# Tuning a nanobody against a cyanobacterial carrier domain

The surface covered by this nanobody was a largely hydrophobic helix face and its neighbouring loops, with polar and charged residues around the rim. It belongs to a carrier domain-containing protein from Cyanobacteriota, and the sequence here may be just one domain of that protein.

Target sequence: MIVEEVKQKAQDVILALLPDTNYEVPLLDDSDIFTLGLDSINAMALIFNLQDTFDIKFETSEINFDNFRTFTDIVDLITRKKEKT

Starting nanobody (VHH): ELQLVESGGGLVQAGGSLTVSCAASGFIFDDYIMGWSRQAPGKERELVAYILSGTRIYYEDTVKGRFTISRDNAKNTLYLQMNSLKPEDTAMYYCARLDIDEGMKLYWGQGTQVTVSG

Structure prediction before any mutation:
Amino acid sequence: MIVEEVKQKAQDVILALLPDTNYEVPLLDDSDIFTLGLDSINAMALIFNLQDTFDIKFETSEINFDNFRTFTDIVDLITRKKEKT
Amino acid sequence: ELQLVESGGGLVQAGGSLTVSCAASGFIFDDYIMGWSRQAPGKERELVAYILSGTRIYYEDTVKGRFTISRDNAKNTLYLQMNSLKPEDTAMYYCARLDIDEGMKLYWGQGTQVTVSG
């Protein structure tokens, strides 16, 4: 799976969990998903939805500020997880 | 001060049932997403079950249909009822609270050991 394919799929998952469908598409690399309106309810949904979409499992130590703040953070984490499997 | 205290772990035969509990204090329990993670010997700690607001509940695929998460907000207590237990379910089970104030972060307690024999 190439990085562009990861970005498209991850963007689709993230946008489905943000409030309102009027957000600009595509997401900027540095977009902070919490500033865009991801709340606590949908933050956990994001984790499980990404696991399902990419057929990966996140370790609880990976669920942190460094990995889940921006669009690029999430894409980088998914890419690393896919390379190991 | 945040405290999460797990209890109810023990030794159980394969196919059996066990319920673990988490007593929470030091925060407004109703306001937080809570759940369970587990760490088996020699493995990384993984998500097991998380209960979001209302009736939205997530389970890891290998426990779906066997485990039930619930919460009692009046008692500030989180539960995980485990049925049809398998040796693969042997792990330290950790109660967890999700924080998003500075990004996404999980806080958890000391854990309670569940051992499934047979």
């Amino acid at each position: 799976m190439i990085v562009e394919e990861v970005k498209q799929k991850a963007q689709d998952v993230i946008l489905a969990l943000l409030p309102d469908t009027n957000y600009e598409v595509p997401l900027l690399d540095d977009s902070d998903i919490f500033t865009l309106g991801l709340d606590s309810i949908n933050a956990m949904a994001l984790i499980f939805n990404l696991q399902d979409t990419f057929d990966i499992k996140f370790e609880t130590s990976e669920i942190n500020f460094d990995n889940f703040r921006t669009f690029t953070d999430i894409v980088d984490l998914i890419t690393r997880k896919k390379e190991k499997t | 001060e945040l405290q999460l205290v797990e209890s109810g772990g023990g030794l159980v035969q394969a196919g059996g049932s066990l319920t673990v509990s988490c007593a929470a204090s030091g925060f407004i329990f109703d306001d937080y997403i809570m759940g369970w993670s587990r760490q088996a010997p020699g493995k990384e700690r993984e998500l097991v079950a998380y209960i979001l607001s209302g009736t939205r509940i997530y389970y890891e695929d290998t426990v779906k249909g066997r485990f039930t998460i619930s919460r009692d907000n009046a008692k500030n207590t989180l539960y995980l009822q485990m049925n049809s237990l398998k040796p693969e379910d042997t792990a330290m089970y950790y109660c967890a609270r999700l924080d998003i104030d500075e990004g996404m972060k999980l806080y958890w307690g000391q854990g309670t050991q569940v051992t499934v024999s047979g």

Residues are numbered sequentially along each chain, without an antibody numbering scheme. All structures and binding effects here are model predictions, not experimental results.

At the start, the binder's CDR2 lay along the target helix from Ile41 to Phe48, CDR3 reached from target Ser40 across to Ile63 and Phe68, and framework residues met the stretch around target Thr60. Each trial made one mutation in the best design so far and was compared with that design.

## CDR2 and CDR1 along the helix

The first trial changed binder Tyr58 to Leu in CDR2, and computed binding went up. The tyrosine had rested against target Ala45 and Phe48; leucine kept both and also reached Met44. Elsewhere, a backbone hydrogen bond appeared between binder Gly103 and target Phe65. A fully nonpolar side chain may suit this greasy patch better than one ending in a hydroxyl. Leu58 was carried forward.

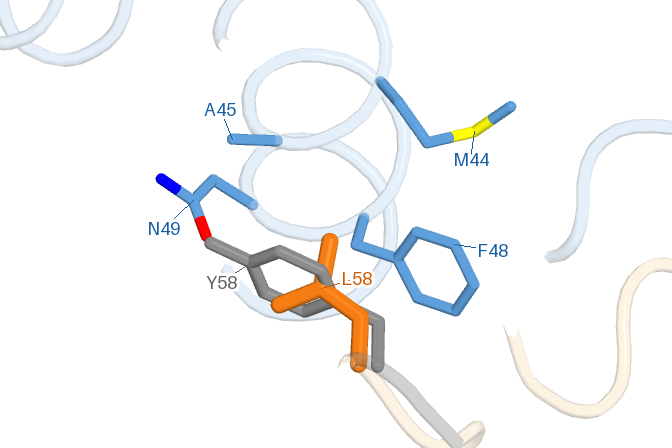
Tyr58 to Leu, with the old side chain in gray, the new one in orange, and target Met44, Ala45, Phe48 and Asn49 in blue. Throughout, dashed lines are the polar contacts of just the one model drawn; the description keeps to bonds found in a majority of the models.

Mutating Arg56 to Asp, also in CDR2, left the score about level. Aspartate kept the arginine's contact with target Ile41 but lost its hydrogen bond to Asn42, and binder Leu52 came away from target Met44. Since even a charge reversal was tolerated, that hydrogen bond probably contributed little. Arg56 stayed.

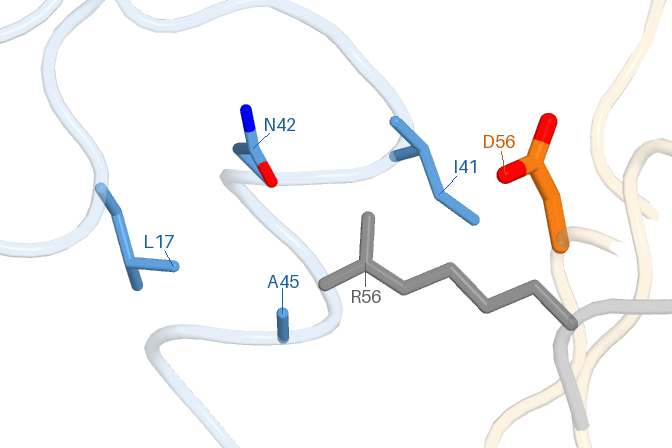
Arg56 to Asp beside target Leu17, Ile41, Asn42 and Ala45.

In CDR1, Ile33 to Phe made no appreciable difference to predicted binding. Isoleucine touched target Ser40 and Ile41, whereas the ring touched only Ile41, and binder Met104 lost contact with target Ile47. The extra bulk apparently found no additional surface to cover, so Ile33 remained.

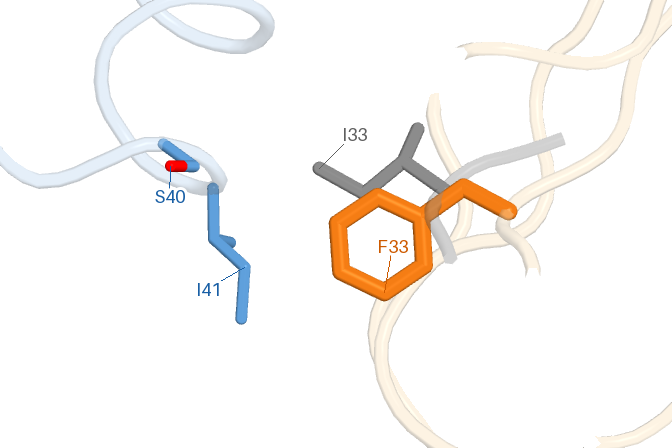
Ile33 to Phe with target Ser40 and Ile41.

## CDR3 around target Ser40 and Met44

Binder Ile100 to Asn scored about the same as the best design so far and was not kept. Isoleucine had lain against target Phe34 and Ser40, while asparagine only grazed Ser40. The backbone bond from binder Gly103 to target Phe65 also disappeared. Binder Met104 picked up Phe34, which may have offset these losses.

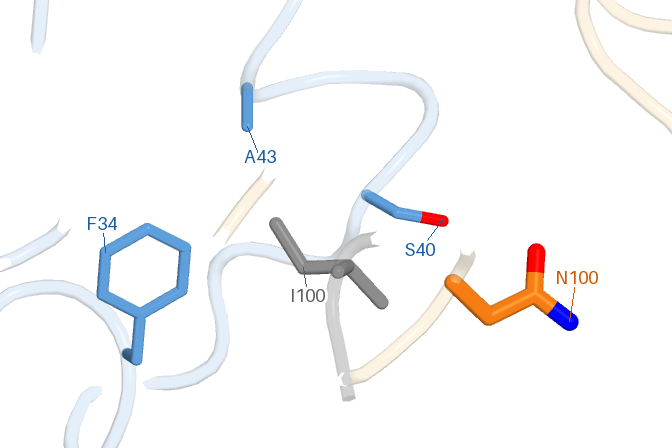
Ile100 to Asn near target Phe34, Ser40 and Ala43.

The next trial, Leu98 to Phe, gave a predicted gain. Leucine had reached only target Met44, but the ring spread over Ser40, Ala43, Met44 and Ile47. Binder Leu52 also gained target Ala45, and binder Met104 gained target Phe34. A broad nonpolar side chain plausibly filled space against the helix that leucine had left open. Phe98 joined Leu58 in the best design so far.

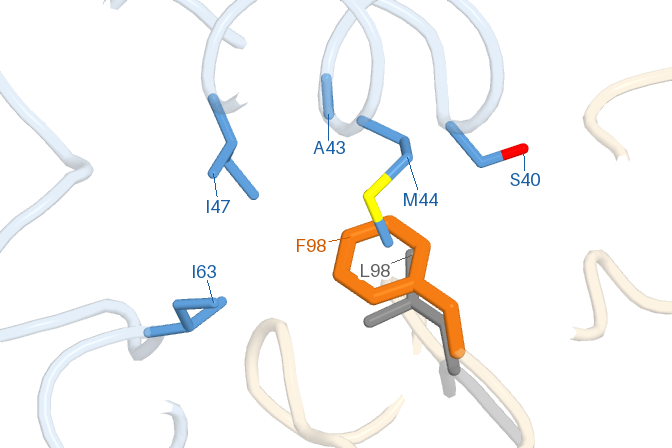
Leu98 to Phe with target Ser40, Ala43, Met44, Ile47 and Ile63.

With Phe98 to Gln, computed binding went down. Of the ring's contacts along the helix, only a faint one with target Ser40 survived. A flexible polar amide is a poor partner for methionine and isoleucine, and a new salt bridge between binder Glu46 and target Lys57 evidently did not compensate. Phe98 was retained.

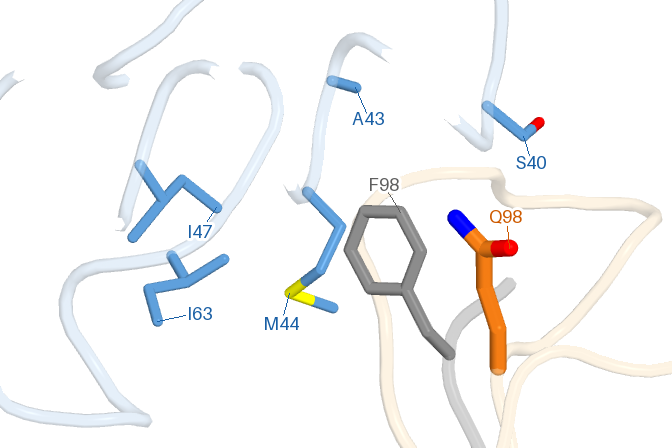
Phe98 to Gln with target Ser40, Ala43, Met44, Ile47 and Ile63.

Changing Ile100 to Leu was neutral by the score. In this background isoleucine touched only target Ser40, and leucine added Phe34, Asp39 and Phe65, while binder Phe98 lost target Ile47. The wider reach brought no predicted benefit, a reminder that more contacts need not mean a better design. Ile100 stayed.

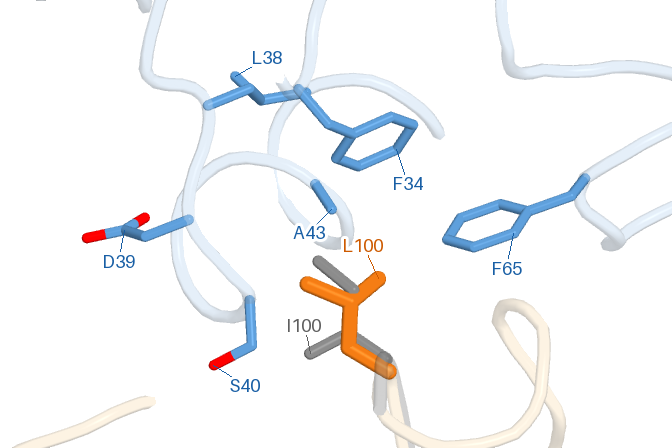
Ile100 to Leu among target Phe34, Asp39, Ser40 and Phe65.

## The helix face and the pocket by target Phe68

In CDR2, Leu52 to Phe left computed binding essentially unchanged. Leucine had spanned target Ile41, Met44 and Ala45; phenylalanine met only Ile41, and binder Phe98 again lost target Ile47. The contacts do not explain why this thinner packing was tolerated. Leu52 was kept.

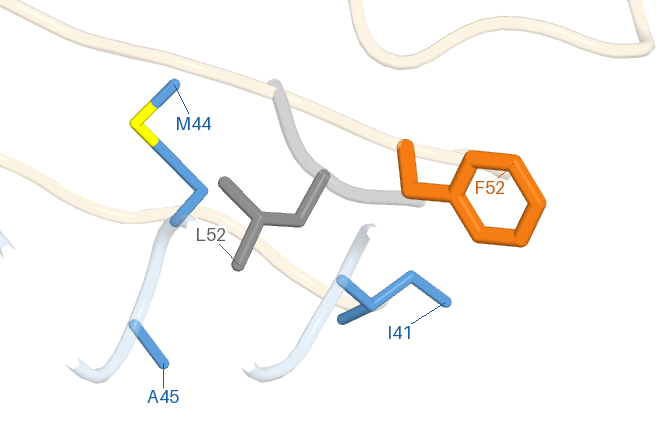
Leu52 to Phe beside target Ile41, Met44 and Ala45.

The CDR3 mutation Met104 to Ala was inferior by the score. Methionine had extended into a mostly hydrophobic pocket formed by target Phe34, Ile47, Ile63, Asn64, Phe65 and Phe68. Alanine made a backbone hydrogen bond with Asn64 but packed only against Phe68. A lone methyl group probably left much of the pocket empty, and Met104 stayed.

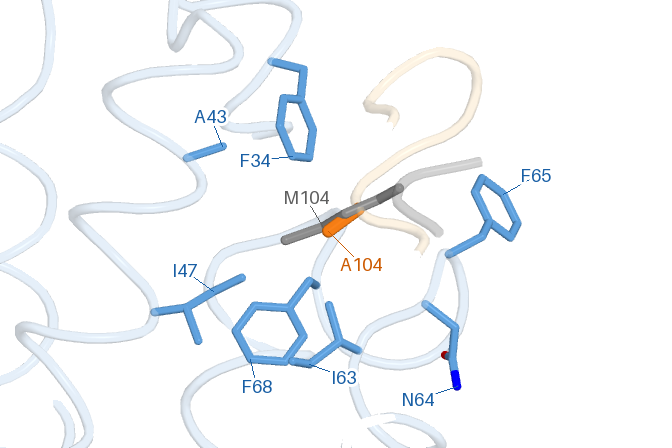
Met104 to Ala among target Phe34, Ile47, Ile63, Asn64, Phe65 and Phe68.

Back in CDR2, Leu58 to Phe scored level with the best design so far. The ring kept target Met44, Ala45 and Phe48 and added Ile41, while neighbouring binder Leu52 lost Met44 and Ala45. Since phenylalanine matched leucine, the original tyrosine's drawback may have been its hydroxyl more than its size. Leu58 remained.

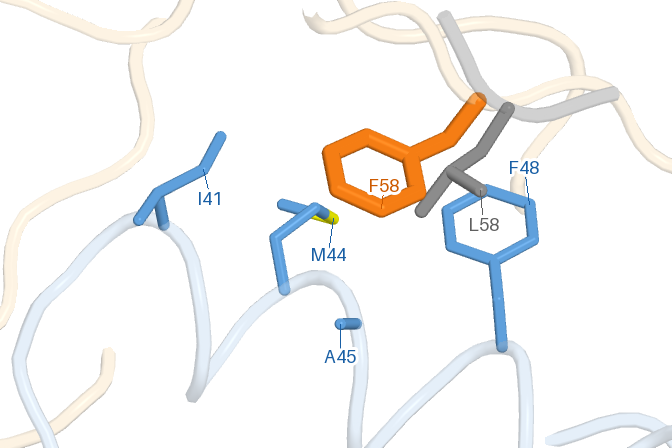
Leu58 to Phe with target Ile41, Met44, Ala45 and Phe48.

Tyr50 to Ile, also in CDR2, brought a large predicted loss. Tyrosine had covered target Met44 and Phe48, whereas isoleucine held only Phe48. Packing thinned nearby too: binder Phe98 lost target Ala43 and Ile47, and binder Leu52 lost target Ala45. This suggests that the flat ring both covered the helix and helped seat its neighbours, which a shorter, branched side chain could not do. Tyr50 was retained.

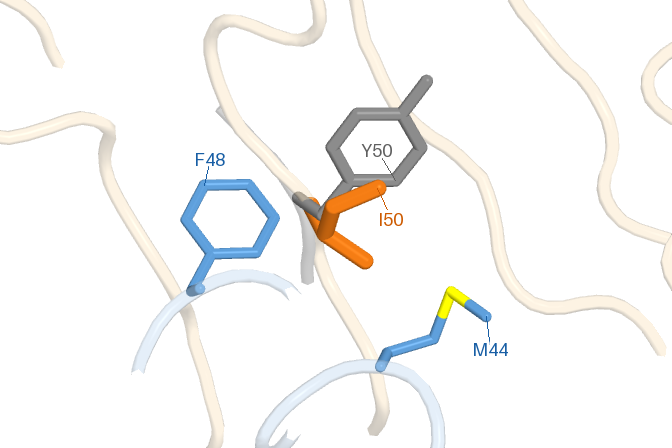
Tyr50 to Ile beside target Met44 and Phe48.

In CDR3, Phe98 to His made the nanobody less likely to bind, by the model. Histidine kept target Met44 but gave up Ser40, Ala43 and Ile47. Being aromatic was apparently not enough, as the imidazole ring is smaller and more polar than a phenyl ring. The mutation was dropped.

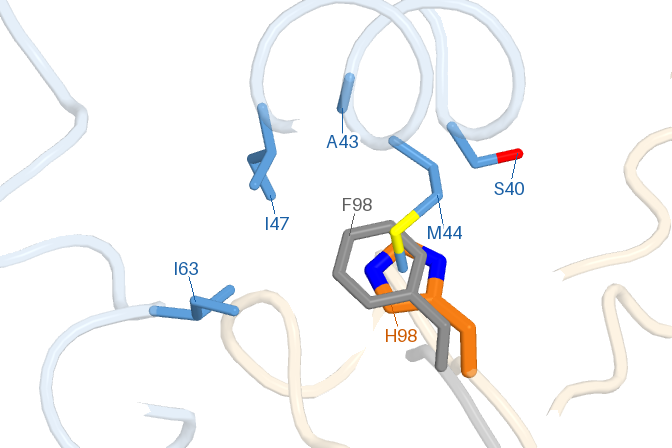
Phe98 to His with target Ser40, Ala43, Met44, Ile47 and Ile63.

Further along CDR3, Lys105 to Arg had no real effect on the score. Either residue merely brushed target Ile63, so exchanging one long, positive side chain for another changed little at the interface. Lys105 stayed.

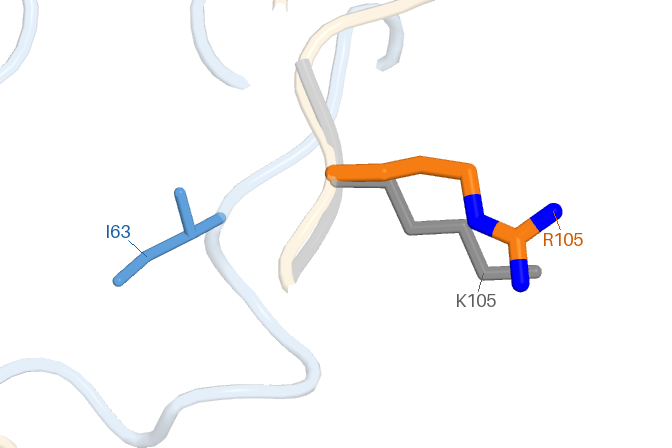
Lys105 to Arg near target Ile63.

Next door, Met104 to Phe scored below the best design so far. The ring kept all of methionine's pocket contacts and added target Ala43 and a backbone hydrogen bond with Asn64, although binder Arg56 lost target Ile41. These contacts do not account for the result. One possibility is that flexible methionine fitted a space that a rigid ring could occupy only with strain. Met104 was kept.

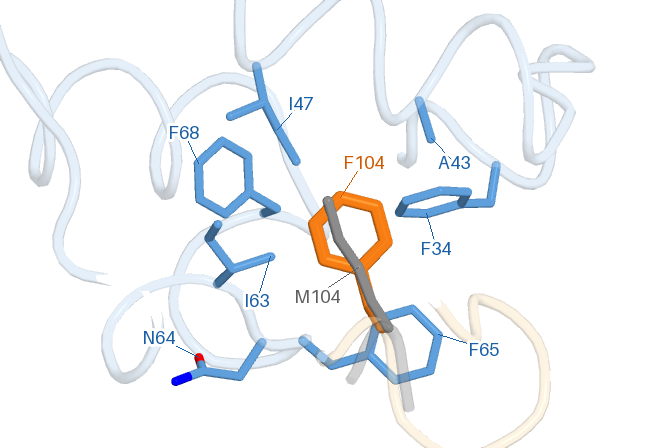
Met104 to Phe among target Phe34, Ala43, Ile47, Ile63, Asn64, Phe65 and Phe68.

## The rim by target Ile41 and the base of CDR3

Computed binding held steady with Arg56 to Ile in CDR2. Isoleucine could not replace the hydrogen bond to target Asn42 and only skimmed Ile41. Positive, negative and nonpolar side chains had now scored alike here, suggesting a peripheral position. Arg56 remained.

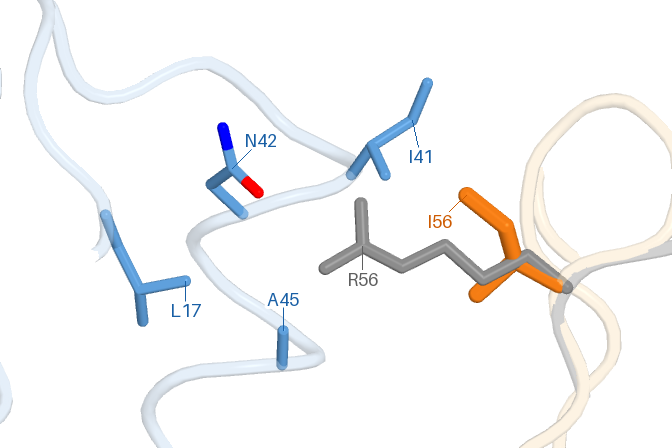
Arg56 to Ile beside target Leu17, Ile41, Asn42 and Ala45.

Leu106 to Phe, at the base of CDR3, was superior by the score. Leucine had leaned on target Thr60, while phenylalanine reached Met44 and Ile63, more natural partners for a hydrophobic ring. Binder Leu47 picked up Thr60, and hydrogen bonds involving the backbone formed from binder Arg45 to target Thr60 and from binder Ile100 to target Ser40. Some packing was lost, including that of binder Phe98 on target Ile47, but the interface seems to have settled more favorably overall. Phe106 was carried forward.

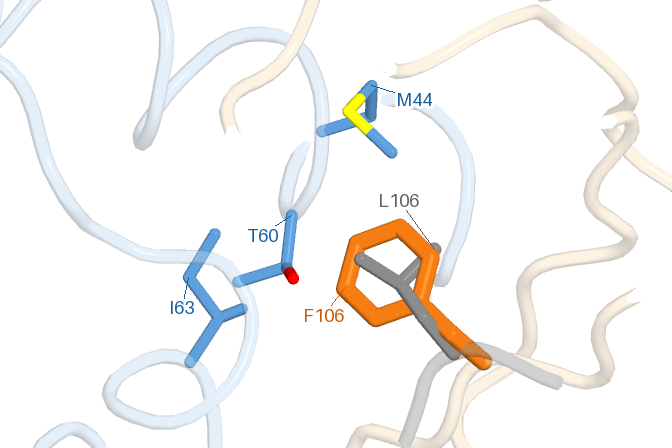
Leu106 to Phe with target Met44, Thr60 and Ile63.

In CDR2, Ser53 to Thr produced neither a predicted gain nor a loss. Threonine turned a glancing contact with target Ile41 into proper packing, but one extra methyl group at the rim probably buried too little surface to matter. Ser53 stayed.

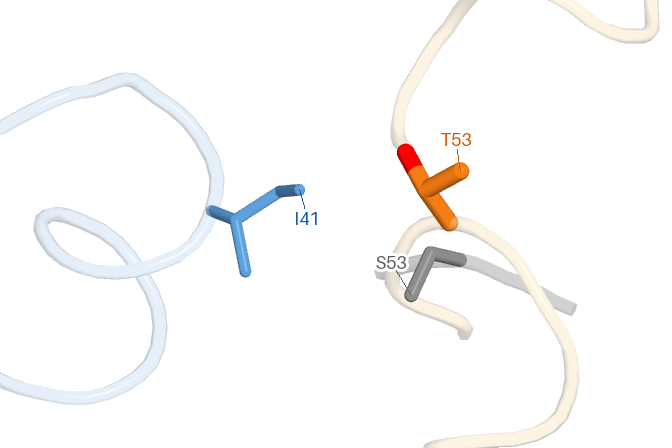
Ser53 to Thr beside target Ile41.

In CDR3, Phe98 to Ser sent computed binding down. In this background the ring sat on target Ala43 and Met44, whereas serine scarcely reached Met44. Binder Ile33 also lost target Ser40, and binder Ile100 lost target Phe34 and Asp39. As with glutamine and histidine, the likely cause was reduced nonpolar cover over the helix. Phe98 was retained.

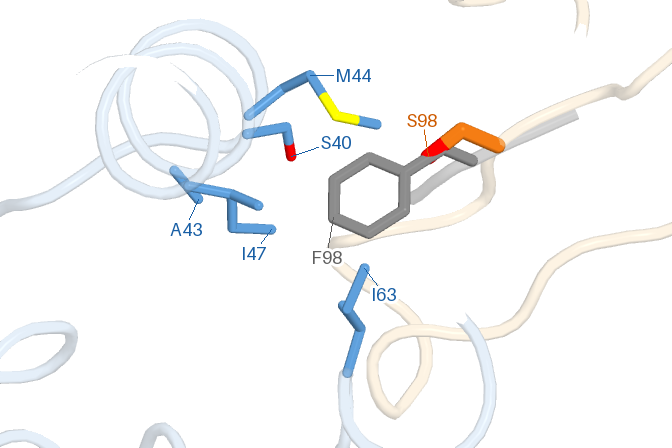
Phe98 to Ser with target Ser40, Ala43, Met44, Ile47 and Ile63.

## The interface as a whole

The best design overall combined Tyr58 to Leu, Leu98 to Phe and Leu106 to Phe. It scored far above the starting nanobody, and its interface was predicted with confidence.

Final nanobody: ELQLVESGGGLVQAGGSLTVSCAASGFIFDDYIMGWSRQAPGKERELVAYILSGTRILYEDTVKGRFTISRDNAKNTLYLQMNSLKPEDTAMYYCARFDIDEGMKFYWGQGTQVTVSG

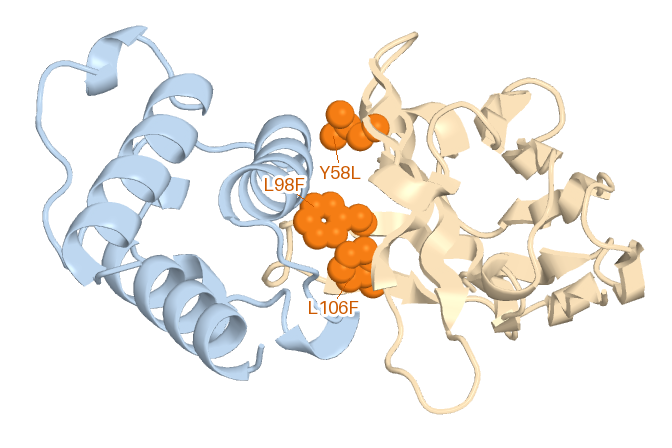
The final complex, with the target in pale blue, the binder in pale orange and the side chains that differ from the start as orange spheres.

The predictions favored a binder that surrounded target Met44 and covered the adjacent helix face with hydrophobic side chains. That meant tyrosine at binder position 50 across target Met44 and Phe48, phenylalanine at 98 over Ala43 and Met44, and phenylalanine at 106 between Met44 and Ile63. Leucine or phenylalanine served at binder position 58, against target Ala45 and Phe48. At binder position 104, methionine suited the pocket by target Phe68 better than either alanine or phenylalanine.

In the framework, binder Arg45 made backbone hydrogen bonds with target Thr60, and binder Glu60 formed a salt bridge with target Lys57, though no trial tested their importance. Binder positions 33, 52, 53, 56, 100 and 105 tolerated the mutations tried without benefiting from them. By the model, the changes to avoid were trading the ring at 50 for a shorter branched side chain, putting a small or polar residue at 98, returning to tyrosine at 58, and making the side chain at 104 either very short or bulky and rigid.